# Shaping a minibinder against archemetzincin

A glutamate set among histidines, the signature of a zinc protease, marks this site on archemetzincin from a Nitrososphaeria archaeon.

Target sequence: MNIVVIAPTWLDRELKESTEVLRKVYGKEAMIEKINEDKGRYFVDQNRNQADGLRMLAYLRLLKDPSLYTVWLTEEDLFINDFNFCFGLAYGNVAIVSTHRLRDRDMEVYISRLRKELSHEVGHLFGLKHCSNWRCVMYFSNTLLDTDRKTEDLCSNCRLALSRVSKSLPRR

Starting 84-residue minibinder: MDPEEVLKEFENKPLYFDNLDDFKKYLEKFANNVYLEDESEAILFFIIKSSDGKLKVLVVEFELKKDNGKLKAKPKVEIEEIYI

Structure prediction before any mutation:
Amino acid sequence: MNIVVIAPTWLDRELKESTEVLRKVYGKEAMIEKINEDKGRYFVDQNRNQADGLRMLAYLRLLKDPSLYTVWLTEEDLFINDFNFCFGLAYGNVAIVSTHRLRDRDMEVYISRLRKELSHEVGHLFGLKHCSNWRCVMYFSNTLLDTDRKTEDLCSNCRLALSRVSKSLPRR
Amino acid sequence: MDPEEVLKEFENKPLYFDNLDDFKKYLEKFANNVYLEDESEAILFFIIKSSDGKLKVLVVEFELKKDNGKLKAKPKVEIEEIYI
Repeated sequence: MNIVVIAPTWLDRELKESTEVLRKVYGKEAMIEKINEDKGRYFVDQNRNQADGLRMLAYLRLLKDPSLYTVWLTEEDLFINDFNFCFGLAYGNVAIVSTHRLRDRDMEVYISRLRKELSHEVGHLFGLKHCSNWRCVMYFSNTLLDTDRKTEDLCSNCRLALSRVSKSLPRR
Repeated sequence: MDPEEVLKEFENKPLYFDNLDDFKKYLEKFANNVYLEDESEAILFFIIKSSDGKLKVLVVEFELKKDNGKLKAKPKVEIEEIYI
């Protein structure tokens, strides 16, 4: 199943790094779709000043081709249900990654975080669960410290799990 | 709403409305669960449980189409997961 990464036109570096990490970790060539705006702004709850992740997932699920995996990059800060924020979300064939809390004065720290979060959410699209190995990209990050200390790559157990899911189940 | 109330509300039977505006008003009673619709589809999420970077949800998807001058909304209910 093909992957498309959707982002505002000004996130050129982020798009480049996203396609590179997907190639490195998953061996997948992603398509790119650039848009002239960040539509995440239409989902902002004014009281929270954060975009509603459930509403964005619903929007993306209803508009996109179910035969594609779709990853949406936004600059909006995300919340979901009772979580005060999240770095990304995955549901079925669609995922969202927020750059908002990943940013850093050091560009290399920011890009490292983005690549890890992108790799993590795409792992969920391929059917991977959270991993208990704190060095694995599939480790659930509660904080930026969790993200900063893990790698962008799958541990051996998750890579094995990926190969088993790919062989036994059709993608949707 | 709890999962049993969701399943009872959306029991595999089409709902009929005079128009899209009436359907949107119906959806307002689920205000914190209603997410975007267009003229052909709508989706609701009902959170069952949240833990360890995962949400278990009841998802209600509506297929909307005209039927004899009314708007027919056909629900489909599934249990799914959202990952963080």

Every structure and binding outcome here comes from computation, not experiment. Each variant is built on the working design, the best so far, and replaces it only by improving on it. Substitutions are always in the binder, and the residues they contact are the target's.

## The binder's tail and neighbouring strands

Is the N33H, V34F, E80D, I84L variant a stronger binder than the starting design? Binder N33 has no steady partner, V34 grazes target R55, E80 hydrogen-bonds to Y91, and I84 nestles against I80, F83 and F140.

Prediction: yes, stronger, so it becomes the working design. Binder H33 hydrogen-bonds to target D52 and N81, while L84 additionally reaches C86 and L89. These gains may outweigh the lost hydrogen bond to Y91.

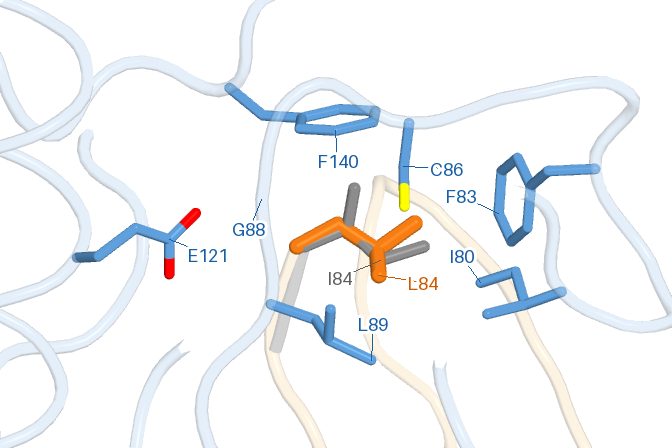
I84L, old side chain gray and new orange, with target I80, F83, C86, L89 and F140 in blue. Dashes in these pictures mark polar contacts in a single prediction; some don't hold up in repeat predictions, and the text doesn't count them.

Is the I47F, E81L variant stronger or weaker than the working design? Binder I47 rests on target L54 and N81, and E81 forms a salt bridge with K129.

Prediction: weaker. Binder F47 trades target L54 for D82, and uncharged L81 cannot pair with K129, plausibly the greater cost.

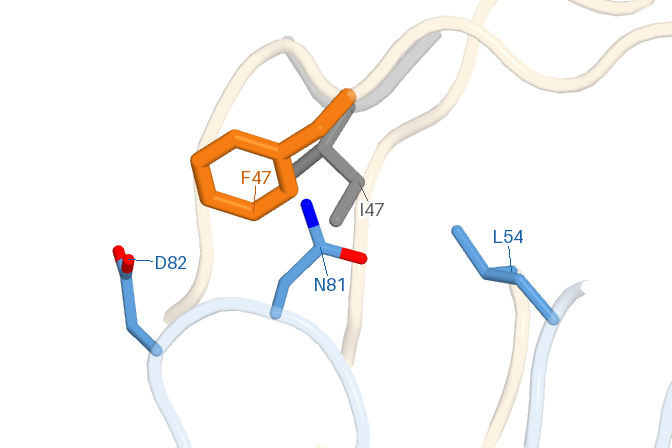
I47F beside target L54, N81 and D82.

If I47L, L55Y, E81Q and Y83R were the only differences, would binding remain the same? Besides those I47 and E81 contacts, binder L55 touches target I80, while Y83 lies against H124 and K129 and hydrogen-bonds to the latter.

Prediction: no, it would fall sharply. Binder L47 leaves target L54, and Y55 shifts to F83. Neither Q81 nor R83 holds target K129, which probably matters.

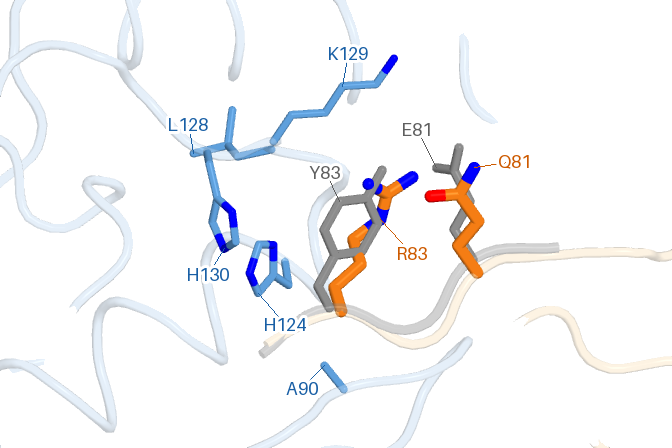
Y83R and E81Q near target A90, H124 and K129.

Is the E37V, F45I, Y83V, L84N variant stronger? Binder E37 touches target L63, F45 spans L54, L57, A58 and Y91, Y83 holds H124 and K129, and L84 occupies the pocket by I80 and F83.

Prediction: no, much weaker. Binder V37 loses target L63, I45 keeps only L54, V83 loses K129, and N84 leaves I80 and F83. The backbone hydrogen bonds at 83 and 84 survive, suggesting they are not enough alone.

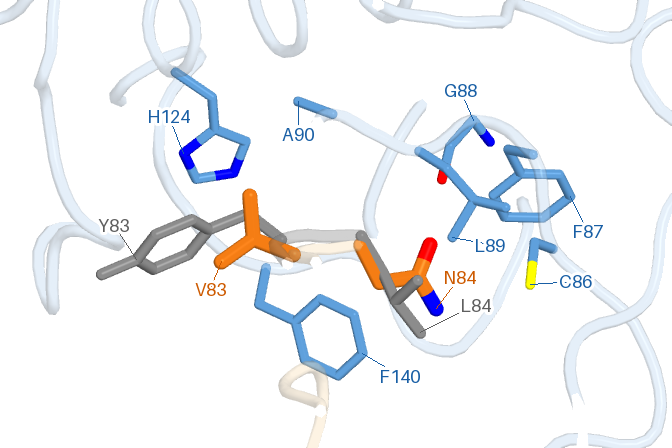
L84N and Y83V with target C86, L89, A90, H124 and F140.

## The sheet face and its loops

Is the E41F, F45W, Y83Q variant stronger or weaker? Binder E41 leans on target L62, F45 covers the patch from L54 to Y91, and Y83 engages H124 and K129.

Prediction: weaker. Binder F41 still meets target L62, but W45 loses L57 and A58, and Q83 loses K129. Tryptophan, though larger, seems to fit the patch less closely.

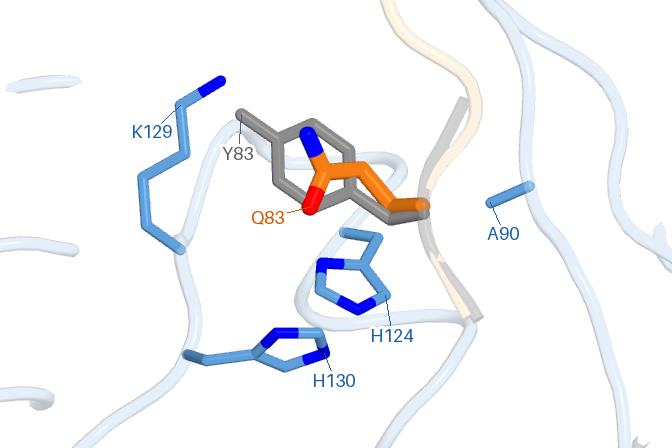
Y83Q beside target A90, H124, K129 and H130.

Would binding remain the same with Y35H, F45Y, I47L and L84F? Binder Y35 lies on target A58 and Y59, F45 and I47 share L54, and L84 sits between I80 and F140.

Prediction: no, it would drop steeply. The modelled complex is too uncertain to read contacts from. Crowding at 45 or 84 is conceivable, but no single substitution can be blamed.

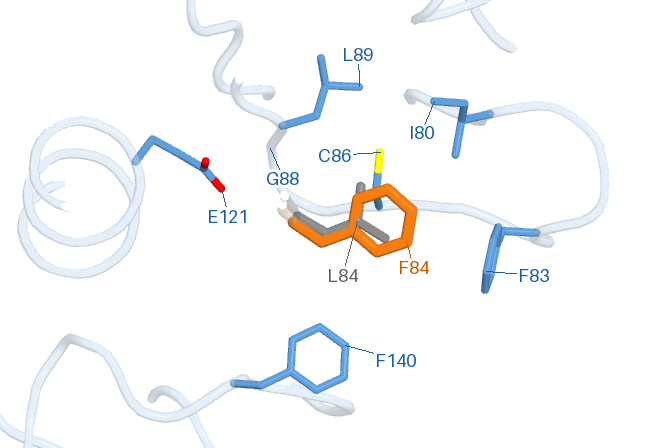
L84F with target I80, F83, C86, L89 and F140.

Is the H33Y, A42I, S50N, G53N variant stronger? Binder H33 hydrogen-bonds to target D52 and N81, and S50 to D82, while A42 brushes L62 and G53 skims F83, H130 and F140.

Prediction: no, weaker. Binder N53 gains a hydrogen bond to target H130, but Y33 and I42 have no lasting partners and N50 hardly reaches D82. The lost polar contacts likely outweigh the new one.

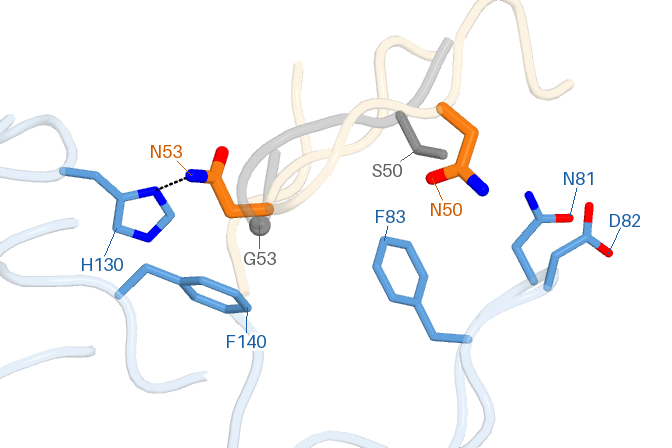
G53N and S50N near target N81, D82, F83, H130 and F140.

## The helix contacts and the terminal pocket

Is the E37K, I43L, K54V, N68G variant stronger or weaker? Binder E37 touches target L63, I43 lies against A58, R61 and L62, K54 grazes H130, and N68 has no steady partner.

Prediction: stronger, and all four substitutions carry forward. Binder K37 lies along target L62 and L63 and hydrogen-bonds to the L62 backbone. Lysine's amine suits the carbonyls at a helix end, a possible explanation since the other three keep similar contacts.

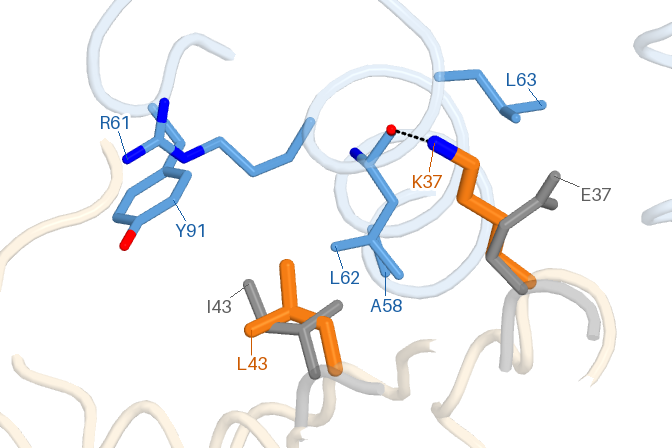
I43L and E37K against target A58, R61, L62 and L63.

Would binding remain the same with H33N, K37E, L43K and L84I? Binder H33 bonds to target D52 and N81, K37 to the L62 backbone, L43 touches A58, R61 and L62, and L84 reaches C86 within its pocket.

Prediction: no, it would decrease greatly. Binder N33 and E37 lack those hydrogen bonds, I84 misses target C86, and K43 brings positive charge close to R61. Repulsion probably compounds the losses.

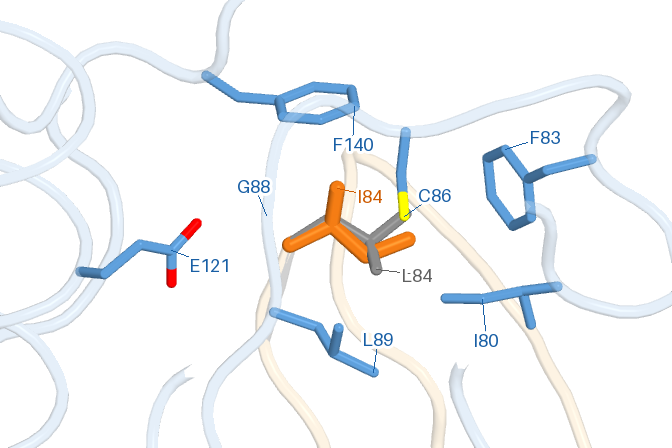
L84I among target I80, F83, C86 and F140.

Is the I47N, L84E variant stronger? Binder I47 contacts target L54 and N81, and L84 contacts I80, F83, C86 and F140.

Prediction: no, about equivalent, so the working design stays. Binder N47 keeps only target N81. E84 gives up I80 and F83 but adds H124 to its backbone's hydrogen-bond partners, H120 and H130. That might compensate, though the contacts do not fully explain the tolerance.

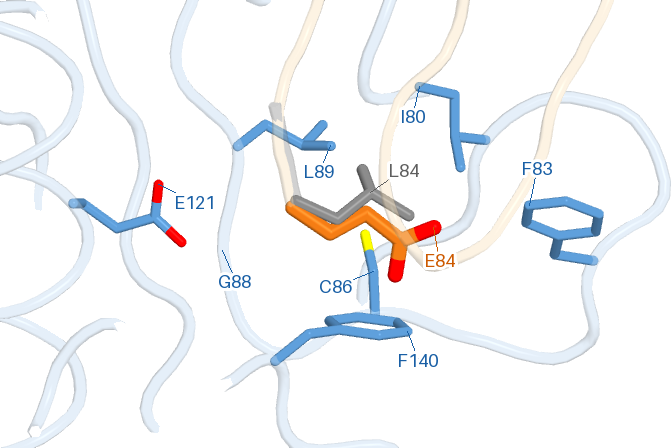
L84E with target I80, F83, C86, E121 and F140.

Is the K37L, L43V, L84I variant stronger or weaker? Binder K37 bonds to the target's L62 backbone, L43 spans A58, R61 and L62, and L84 touches C86 and its neighbours.

Prediction: weaker. Binder L37 cannot supply that hydrogen bond, V43 reaches only target A58, and I84 swaps C86 for L89. Staying hydrophobic apparently does not make up for lost reach.

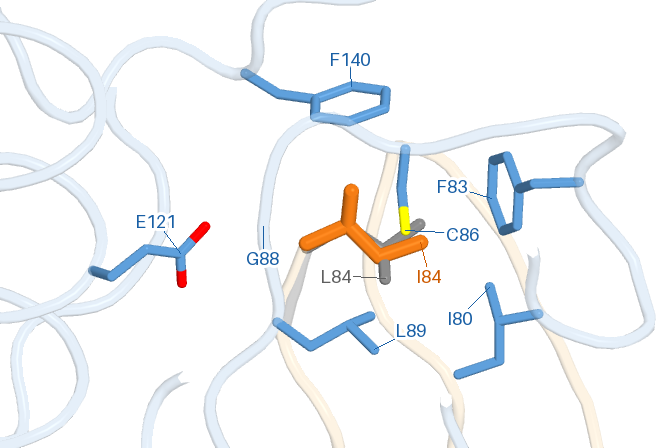
L84I beside target I80, F83, C86, L89 and F140.

If D80L and L84K were the only differences, would binding hold steady? Binder D80 rests on target Y91, and L84 lies among I80, F83, C86 and F140.

Prediction: no, it would decline markedly. Binder L80 still touches target Y91, while K84 packs only against F140, despite a new backbone bond to H124. Since glutamate is tolerated at 84, the cause may be lysine's length or positive charge, or losing the acid at 80.

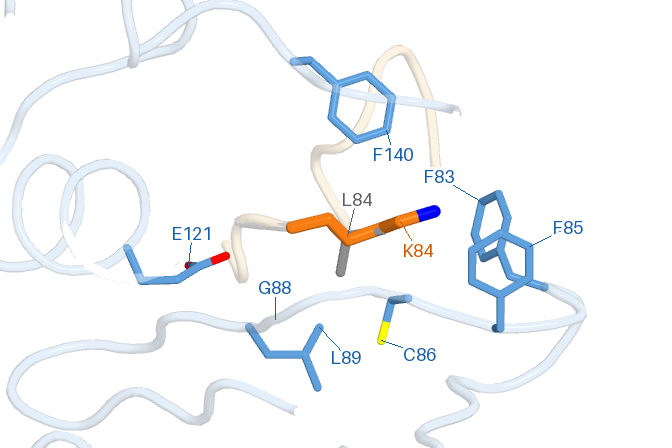
L84K near target F83, C86, E121 and F140.

## Across the sheet and around its rim

Is the A42E, V54G, L55K variant stronger? Binder A42 and V54 only skim target L62 and H130 respectively, whereas L55 sits against I80 and F83.

Prediction: no, far weaker. Binder E42 and K55 find no steady partners, and G54 just brushes target D82. Lysine likely suits this oily patch poorly, and glycine may loosen the strand.

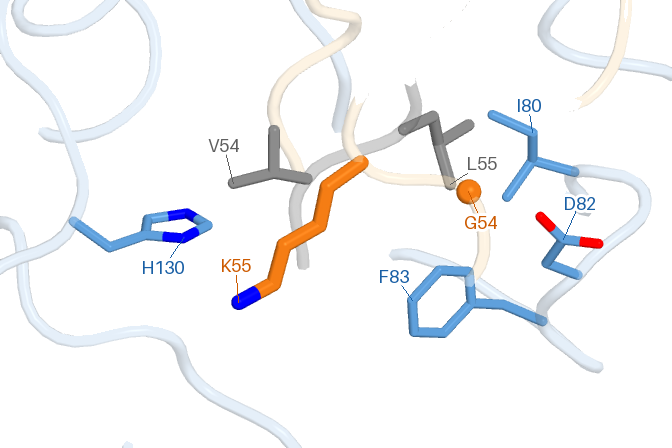
L55K and V54G with target I80, D82, F83 and H130.

Is the K37F, G53L, E81M variant stronger or weaker? Binder K37 bonds to the target's L62 backbone, G53 grazes H130 and F140, and E81 pairs with K129.

Prediction: weaker. Binder F37 lies on target L62 and L63, and L53 on H130 and F140, but the hydrogen bond and salt bridge disappear. The added hydrophobic bulk seems a poor exchange.

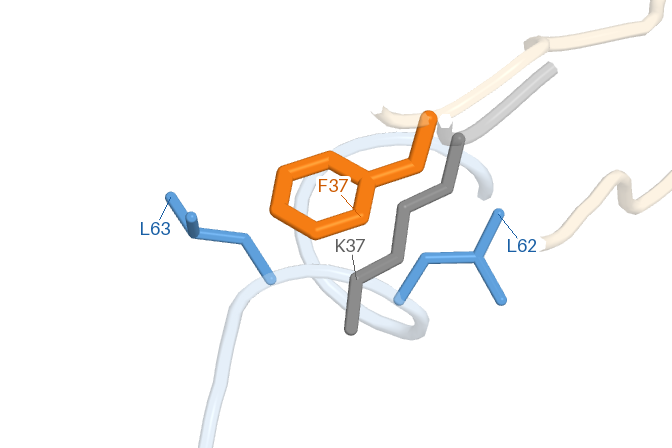
K37F against target L62 and L63.

Would binding remain the same with E41Q, P75T and I82V? Binder E41 touches target L62, P75 has no steady partner, and I82 meets L57, L89 and Y91.

Prediction: no, it would increase, making this the working design. Binder Q41 eases off target L62 and T75 stays uninvolved. V82 keeps its partners and adds target L54, as does binder L55, so the smaller side chain may let the sheet settle closer.

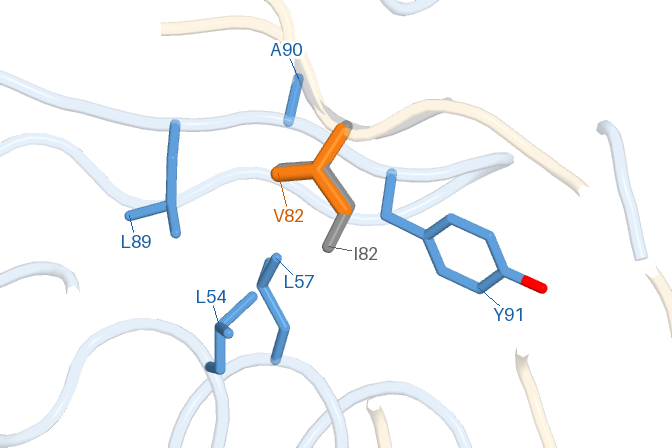
I82V among target L54, L57, L89 and Y91.

Is the P14T, A31S variant stronger? Neither binder residue steadily touches the target.

Prediction: yes, stronger, and both are kept. The new residues also lack steady partners, although binder Q41 now rests on target L62. The contacts offer little explanation, and the effect may be indirect.

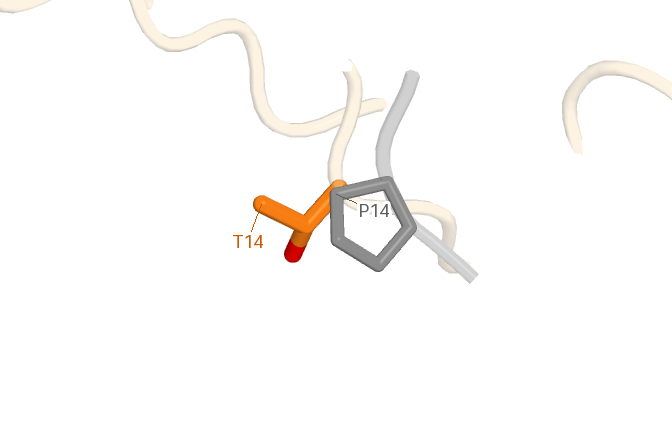
P14T, with no target residue close enough to draw.

Is the Q41L, F45P, E78R, D80E variant stronger or weaker? Binder Q41 touches target L62, F45 covers L54, L57, A58 and Y91, E78 grazes Y91, and D80 rests on Y91 and forms a salt bridge with R171.

Prediction: much weaker. Binder L41 keeps target L62, and E80 switches its salt bridge to R61 and hydrogen-bonds to Y91. However, P45 retains only target L54 and probably distorts its strand, while R78 sets like charge beside R61.

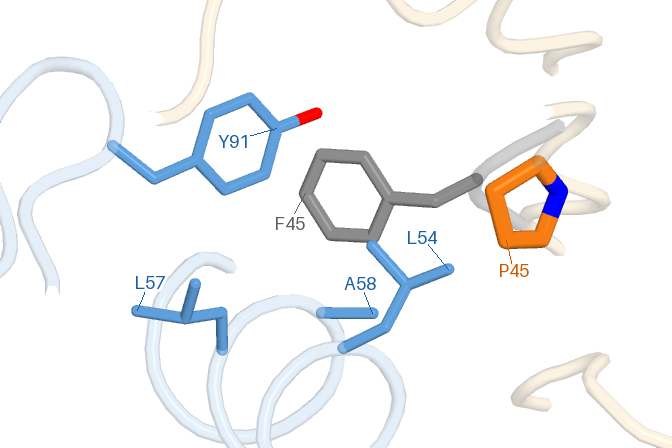
F45P beside target L54, L57, A58 and Y91.

## What this target wants

The best design is the one completed by P14T and A31S. Its modelled interface is confident, and it is predicted to bind far better than the start.

Final sequence: MDPEEVLKEFENKTLYFDNLDDFKKYLEKFSNHFYLKDESQALLFFIIKSSDGVLKVLVVEFELKKDGGKLKAKTKVEIDEVYL

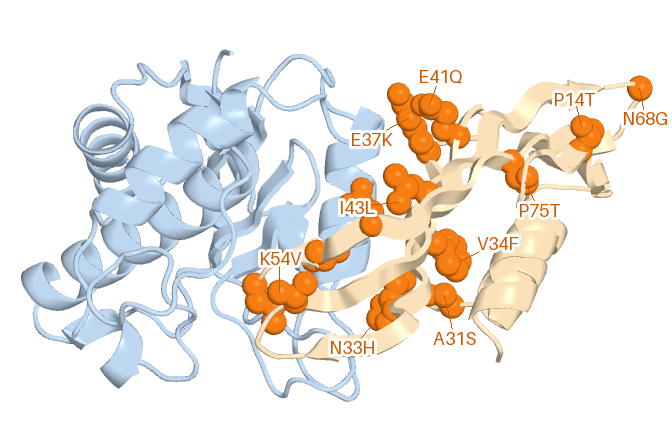
The final complex, target pale blue and binder pale orange, with side chains that differ from the start as orange spheres.

Because substitutions come in groups, individual preferences are inferences. The predictions favor a closely fitted hydrophobic face: binder F45 and V82 against target L54, L57 and Y91, L43 against A58 and L62, and L55 against I80, with Y35 covering A58 and Y59.

At the tail, they favor tyrosine at binder 83, pairing its backbone with target A90 and lying against H124 and K129. Leucine suits the pocket at 84, though glutamate is tolerated alongside I47N. Around the rim, they favor hydrogen-bond donors, binder H33 for target D52 and K37 for the L62 backbone, plus acids at 80 and 81, although E81's salt bridge is absent from the final model.

The predictions argue against replacing binder F45 or Y83, putting lysine at 55 or 84, adding positive charge near target R61, and trading polar partnerships for hydrophobic bulk.